Q: What is the target?

A: It is a bacterial DUF6876 domain-containing protein, possibly just one domain of it, paired with a 68-residue minibinder. Every structure here is computed, and each gain, loss or lack of change is an estimate rather than a measurement.

Q: The target sequence is: MTPEAKAAYIQGELRNYCGTETWFRHQLFRKYLYTEGVQFLAEEAGAYWLLEKILSNQILPELKDEGFQLWKLTVDEDKKATLTCDNGNGEVIYTETIDYTDFPLQKITFYFTDGVLLLPSEY

The starting binder is: NLLDLILRVLREFREKSKKYSYYGAYPIELTREEIEMLIENDIGVYKDPETGKFYMIDSNGRLFEIIQ

Predicted starting complex, target first:
């Protein structure tokens, strides 16, 4: 499967995740859950590392007390990525650059609220 | 503190995966106090019921046997 076909497949399938029917507990950060759509993304994009990054950061002072978090990964043409979190009010409270990723999408957004990582379409 | 411990664990996951290209569990050294801190904070520390050994699992499914 070409990279373009894989991205299109994932993006097409993500549209089907419109609610939460089942939650999964994260193996390392067991306080936290993620949704069916997030599991699909992690499996198909090889992105469990991204879940780990988001959840490991929850103990940081600037994040641990934020009730709603909007996480965004953007990947440029050079396979470099930027991971940001804002508080839902336009204030960026975390940023990290990633020197290389083979993540297949140019961008993906997650919400993290009430200990649950979910897609915006599932909110 | 918990933040420093978690960052060190994640660093060891990454570094030991580079050094050990084999099946089976990779070793990770944690003191009793560190293990207790992880468990108290619901960080995934698992016990093998058959051997009584403790392990952790990274995001790639690699096993890390906790040794003291």

Where do they meet?

A: The target offers a loop running from Q27 to K31, helical residues Y48, W49, E52, S56 and N57, and nearby I59 and L60. The binder's first helix lies against target L28, F29, E52, I59 and L60. Binder residues 42 to 44 run alongside the target loop, hydrogen bonding backbone to backbone, while binder S59 meets target Y48 and E52.

Q: Each variant mutates the working design, meaning the best binder so far, and is compared with it. What does L3S do?

A: It ranks far lower. Leucine in the first helix rests on target I59 and L60, whereas serine reaches only I59. The small polar side chain probably leaves this hydrophobic patch poorly covered.

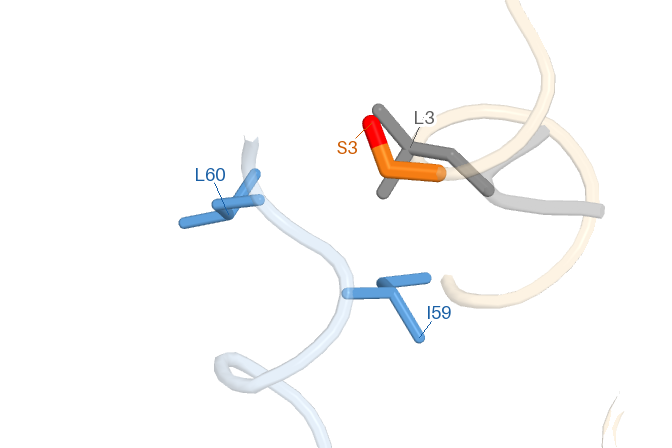
Binder L3S beside target I59 and L60, with the old side chain gray, the new one orange and target residues blue. Dashes in these pictures mark polar contacts in a single prediction; the text goes by what most predictions agree on, which may be fewer bonds.

Q: And D42E?

A: This is predicted to be helpful and joins the working design. The loop residue keeps its backbone hydrogen bond to target R30, but now packs against K31 instead of R30. Its extra methylene may let the acid sit more comfortably beside these basic residues. Binder I57 also gains contact with target Q27.

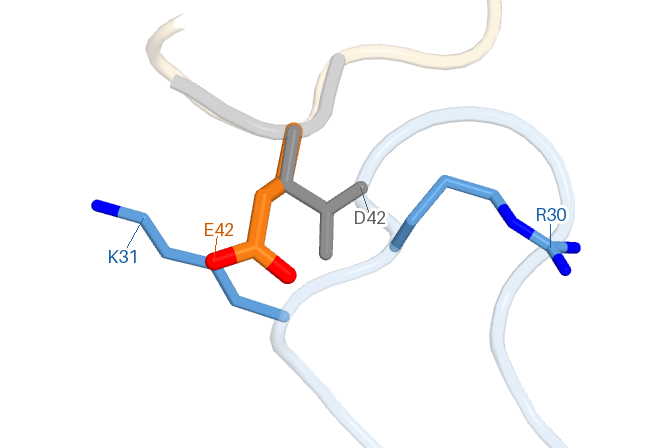
Binder D42E with target R30 and K31.

Q: What about L2K with G44I?

A: The pair ranks far lower, with no reliable placement on the target. L2 had rested on target I59, and G44 bonded to the backbone of target L28. Charge near a hydrophobic patch or branching beside the paired backbones could be responsible.

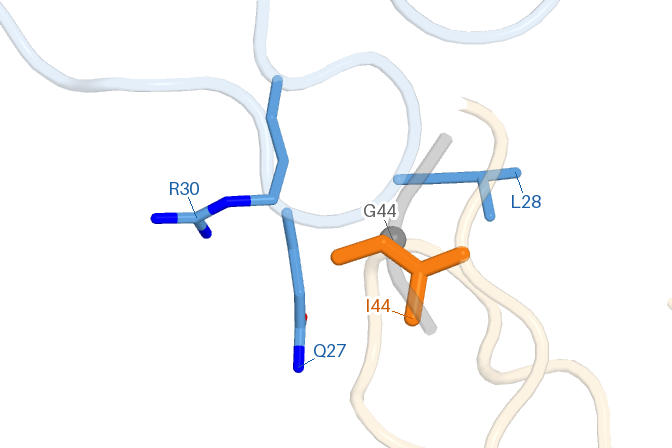
Binder G44I with target Q27, L28 and R30.

Q: How do I6K and I57L fare together?

A: They are predicted to be very harmful, leaving the binding arrangement uncertain. I6 in the first helix had covered target F29, and I57 in the third strand lay against target Q27. Lysine seems a poor partner for that aromatic ring, though neither mutation is isolated.

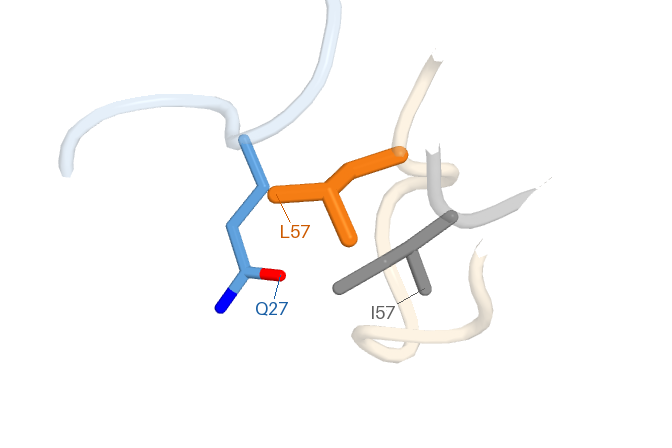
Binder I57L with target Q27.

Q: What happens with S59V?

A: It is predicted to be harmless but no better, so serine stays. Either side chain in this binder loop packs against target Y48 and E52, suggesting that added hydrophobicity buys little here.

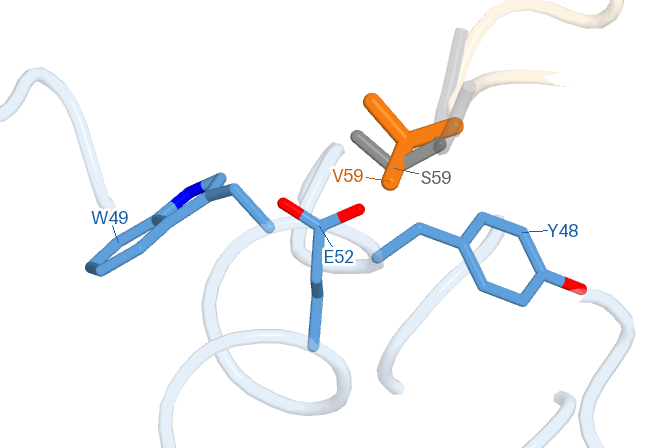
Binder S59V with target Y48, W49 and E52.

Q: And I43W with M56L?

A: Expected affinity drops sharply, and no dependable complex emerges. Binder I43 had nestled against target L28 and F29, while M56 in the third strand only grazed L28. Tryptophan may be too bulky, but M56L could contribute.

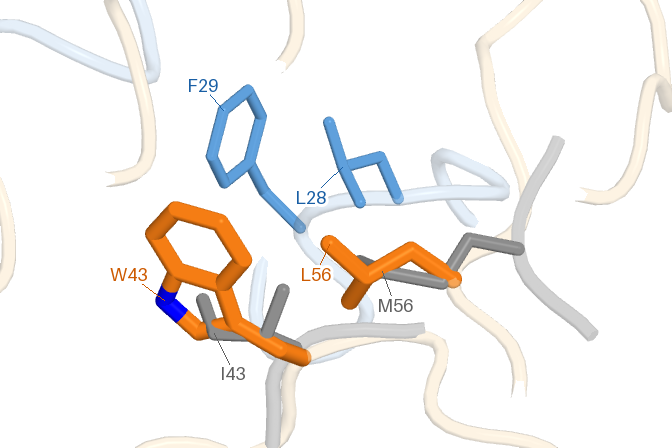
Binder I43W and M56L with target L28 and F29.

Q: What do L7R and G44Q do?

A: They rank higher, and both are carried forward. Glutamine keeps the backbone bond to target L28, packs against L28 and R30, and hydrogen bonds to R30. R7 brushes target N57 and L60, where leucine made no lasting contact. Binder I57 gains a backbone bond to target Q27, although binder F13 leaves L28 and Y46 loses its bonds to Q27 and R30. Glutamine looks the likelier contributor, but the effects are not separated.

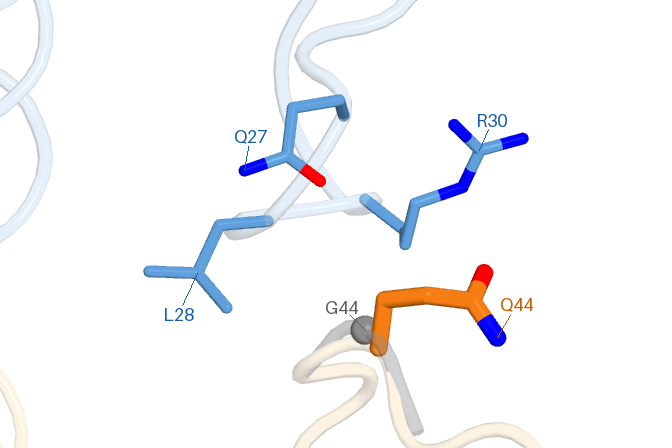
Binder G44Q with target Q27, L28 and R30.

Q: How about I57T?

A: The ranking is essentially unchanged, and isoleucine stays. Threonine retains the backbone bond to target Q27 and adds a side-chain hydrogen bond to it. Binder L10 meanwhile loses contact with target E52, which may offset any benefit.

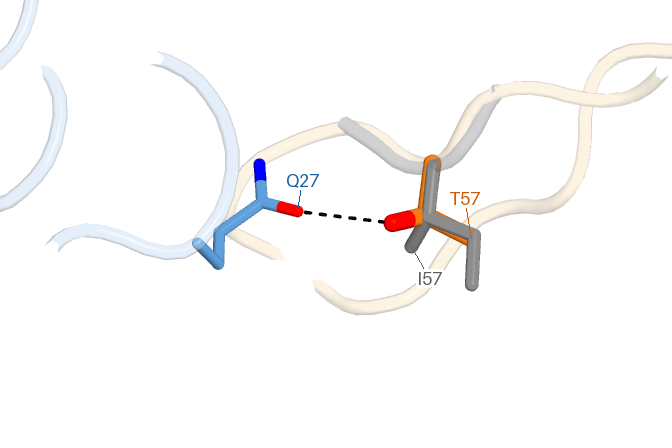
Binder I57T with target Q27.

Q: What of E42D with S59A?

A: This variant is expected to reduce affinity. Aspartate keeps the same contacts with target R30 and K31. Alanine packs on target Y48 alone, where serine lightly touched Q27, Y48 and E52. The shorter acid is a plausible cause, given the earlier D42E result.

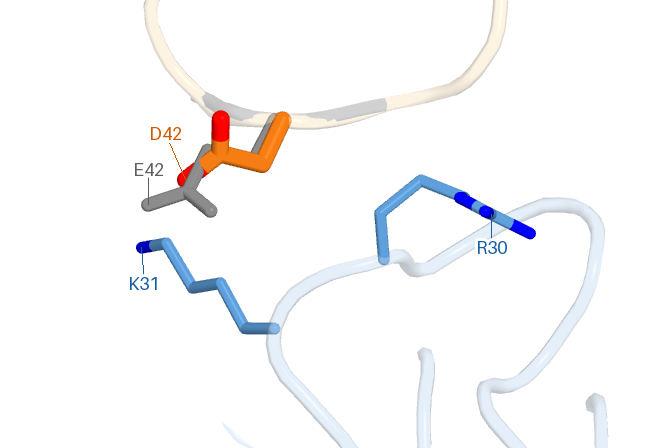
Binder E42D with target R30 and K31.

Q: And L2M with I57Y?

A: That combination ranks much lower. Methionine still meets target I59, but tyrosine loses the backbone bond to target Q27 and merely skims Q27 and L28. The large ring may displace the strand, though methionine's share is unknown.

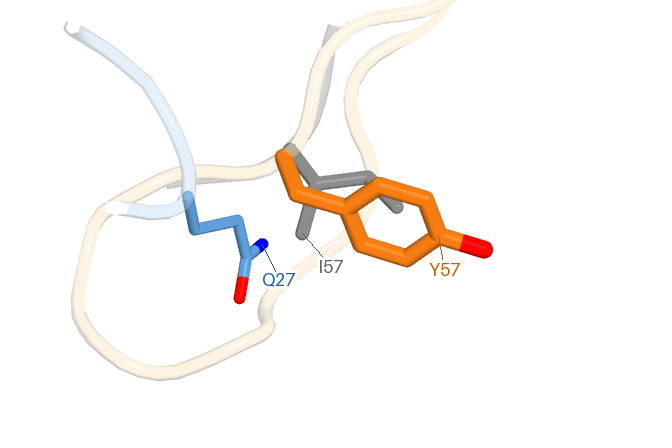
Binder I57Y with target Q27.

Q: What does L2I do?

A: It is predicted to be harmful. Contact with target I59 persists, but binder E42 trades its backbone bond to target R30 and its packing on K31 for a salt bridge with K31. Binder Q44 also loses its bond to R30. Branching near the helix backbone may shift the binder, and new packing by binder F13 and I57 evidently fails to compensate.

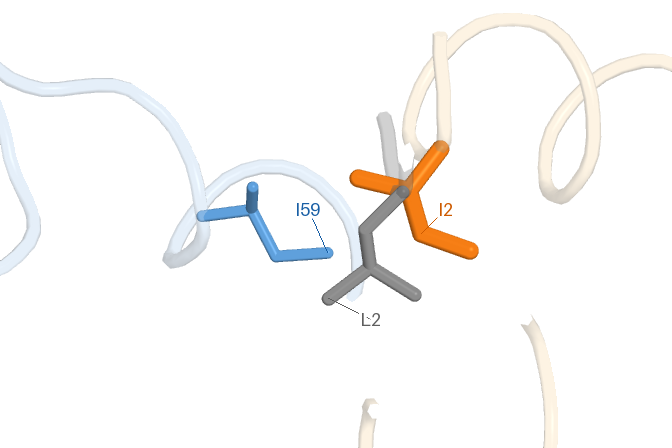
Binder L2I with target I59.

Q: How do L2Y and Q44Y compare?

A: Together they rank lower. Y2 still lies on target I59. Y44 keeps the backbone bond to target L28 and packs on R30, but loses glutamine's R30 hydrogen bond and L28 packing. Binder F13 regains L28, while binder I57 loses its bond to target Q27. The lost hydrogen bonds may explain the decline.

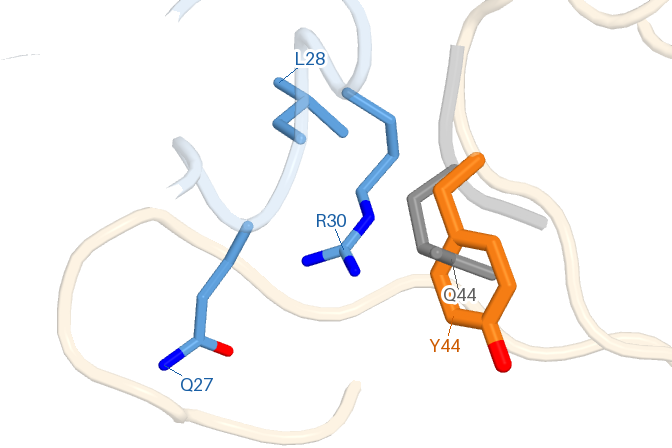
Binder Q44Y with target Q27, L28 and R30.

Q: What about L3E with N60Y?

A: The pair is expected to enhance affinity, and both enter the working design. Glutamate preserves contact with target I59 and L60, presumably through its methylene groups. Binder Y60 packs against target W49, where asparagine had no stable partner. That aromatic contact is an appealing explanation, though not tested alone.

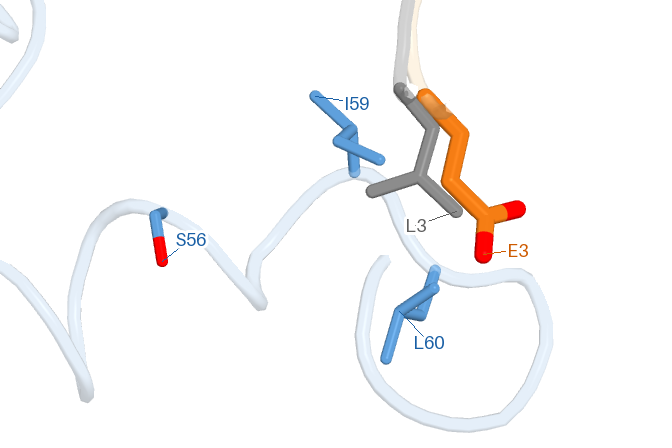
Binder L3E with target S56, I59 and L60.

Q: And E42N?

A: It ranks far lower, with no trustworthy docked structure. Glutamate had bonded to the backbone of target R30 and lain against K31. Asparagine is shorter and neutral, so both reach and charge may matter beside this basic loop.

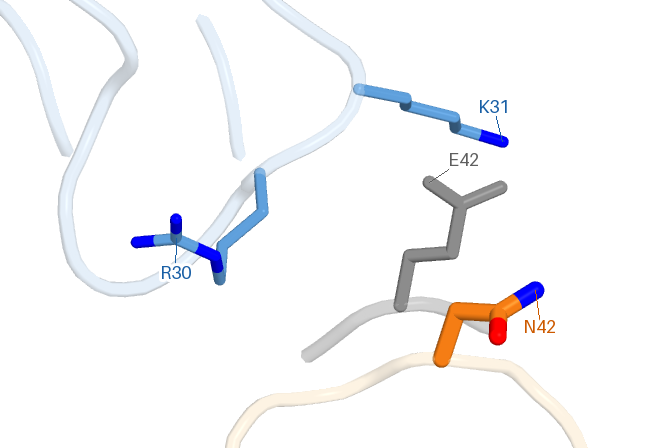
Binder E42N with target R30 and K31.

Q: What follows from E3I with S59G?

A: Predicted affinity falls. Isoleucine touches target I59 but misses L60, as serine did. Glycine gives up packing on target Y48 and bonds to E52 through its backbone instead of a side chain. Binder I57 trades its bond to target Q27 for packing. Binder R7 gains a bond to target N57 and binder F13 meets target L28, apparently without making up the loss.

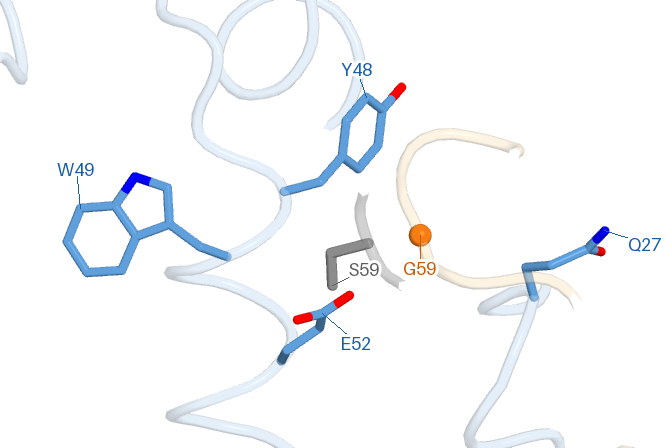
Binder S59G with target Q27, Y48, W49 and E52.

Q: How about E42K with Y60Q?

A: These are predicted to be very harmful, and the binder finds no convincing position. Lysine puts positive charge where glutamate faced target R30 and K31, and glutamine removes the ring that met target W49. Either could be costly.

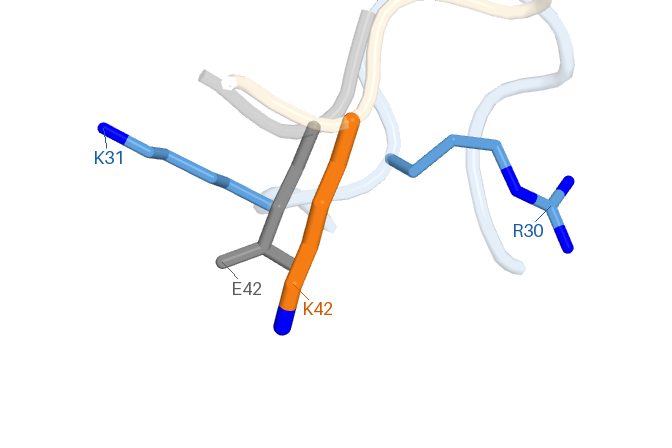
Binder E42K with target R30 and K31, the variant overlaid on the earlier design's pose.

Q: And E42D with F64Y?

A: This ranks lower. Aspartate retains the contacts with target R30 and K31, and neither ring at position 64, in the fourth strand, steadily touches the target. The contacts do not explain the drop, though it fits a preference for glutamate.

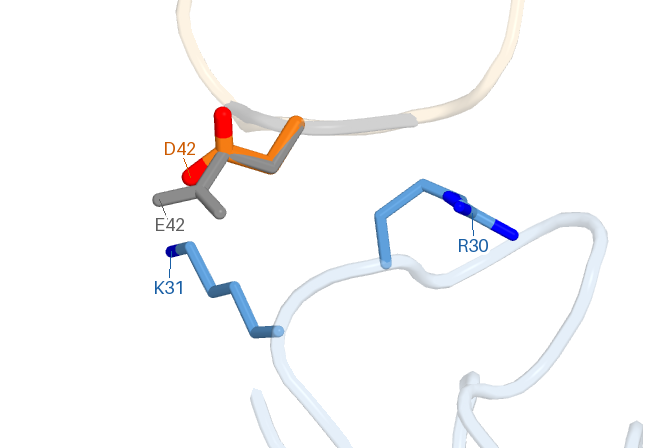
Binder E42D with target R30 and K31.

Q: What does E42D do with I43V?

A: It is expected to reduce affinity. D42 still meets target R30 and K31, and V43 still meets target L28 and F29. Binder R7 even gains a bond to target N57, and binder L10 reaches F29. The shortened side chains may fit less snugly, but the contacts show no clear cause.

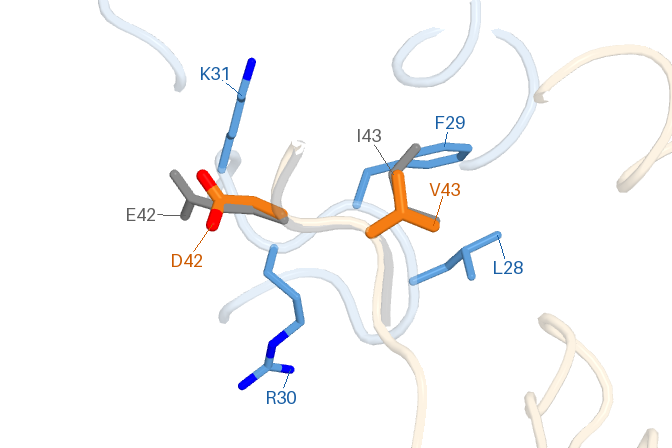
Binder E42D and I43V with target L28, F29, R30 and K31.

Q: What about D58N?

A: It ranks far lower. Both residues only graze target Q27, but neighbouring binder I57 loses its backbone bond to Q27. The aspartate may help hold the end of the third strand in shape.

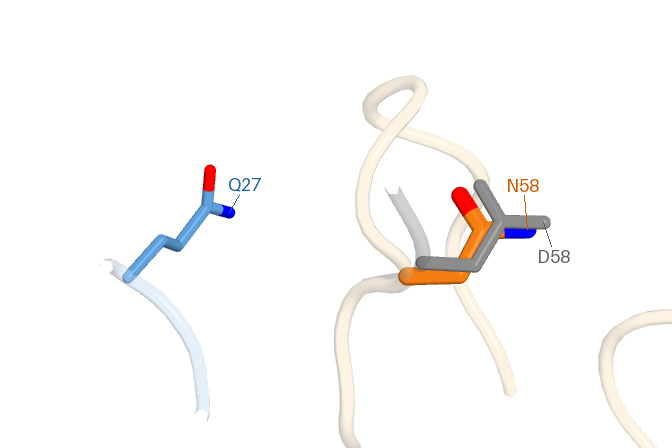
Binder D58N with target Q27.

Q: Which design comes out best overall?

A: The one carrying L3E, L7R, D42E, G44Q and N60Y, which ranks far above the start and has a confidently predicted interface: NLEDLIRRVLREFREKSKKYSYYGAYPIELTREEIEMLIENEIQVYKDPETGKFYMIDSYGRLFEIIQ

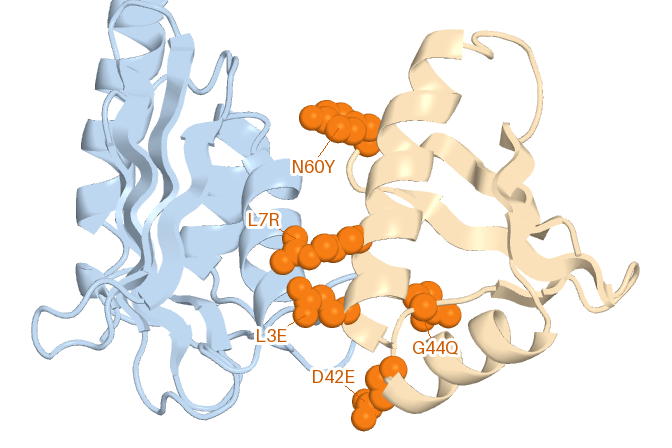
The final complex, with the target pale blue, the binder pale orange and side chains that differ from the start as orange spheres.

Q: What does this target want from a binder?

A: The predictions favor backbone pairing with the target loop, through binder positions 42, 44 and 57 to target R30, L28 and Q27. They prefer glutamate at 42 beside K31, isoleucine at 43 against L28 and F29, and glutamine at 44 bonding to R30. Isoleucine or threonine suits 57, with aspartate at 58.

In the first helix, they favor leucine at 2, a side chain at 3 that reaches both target I59 and L60, and isoleucine at 6 over F29. Serine or valine suits binder position 59 beside target Y48 and E52, and the best design sets tyrosine at 60 against target W49.

They argue against shortening or neutralizing binder E42, neutralizing D58, and placing serine at 3 or isoleucine at 2. Lysine at 2, 6 or 42 and large rings at 43, 44 or 57 also look unfavorable, although each appears only alongside another mutation.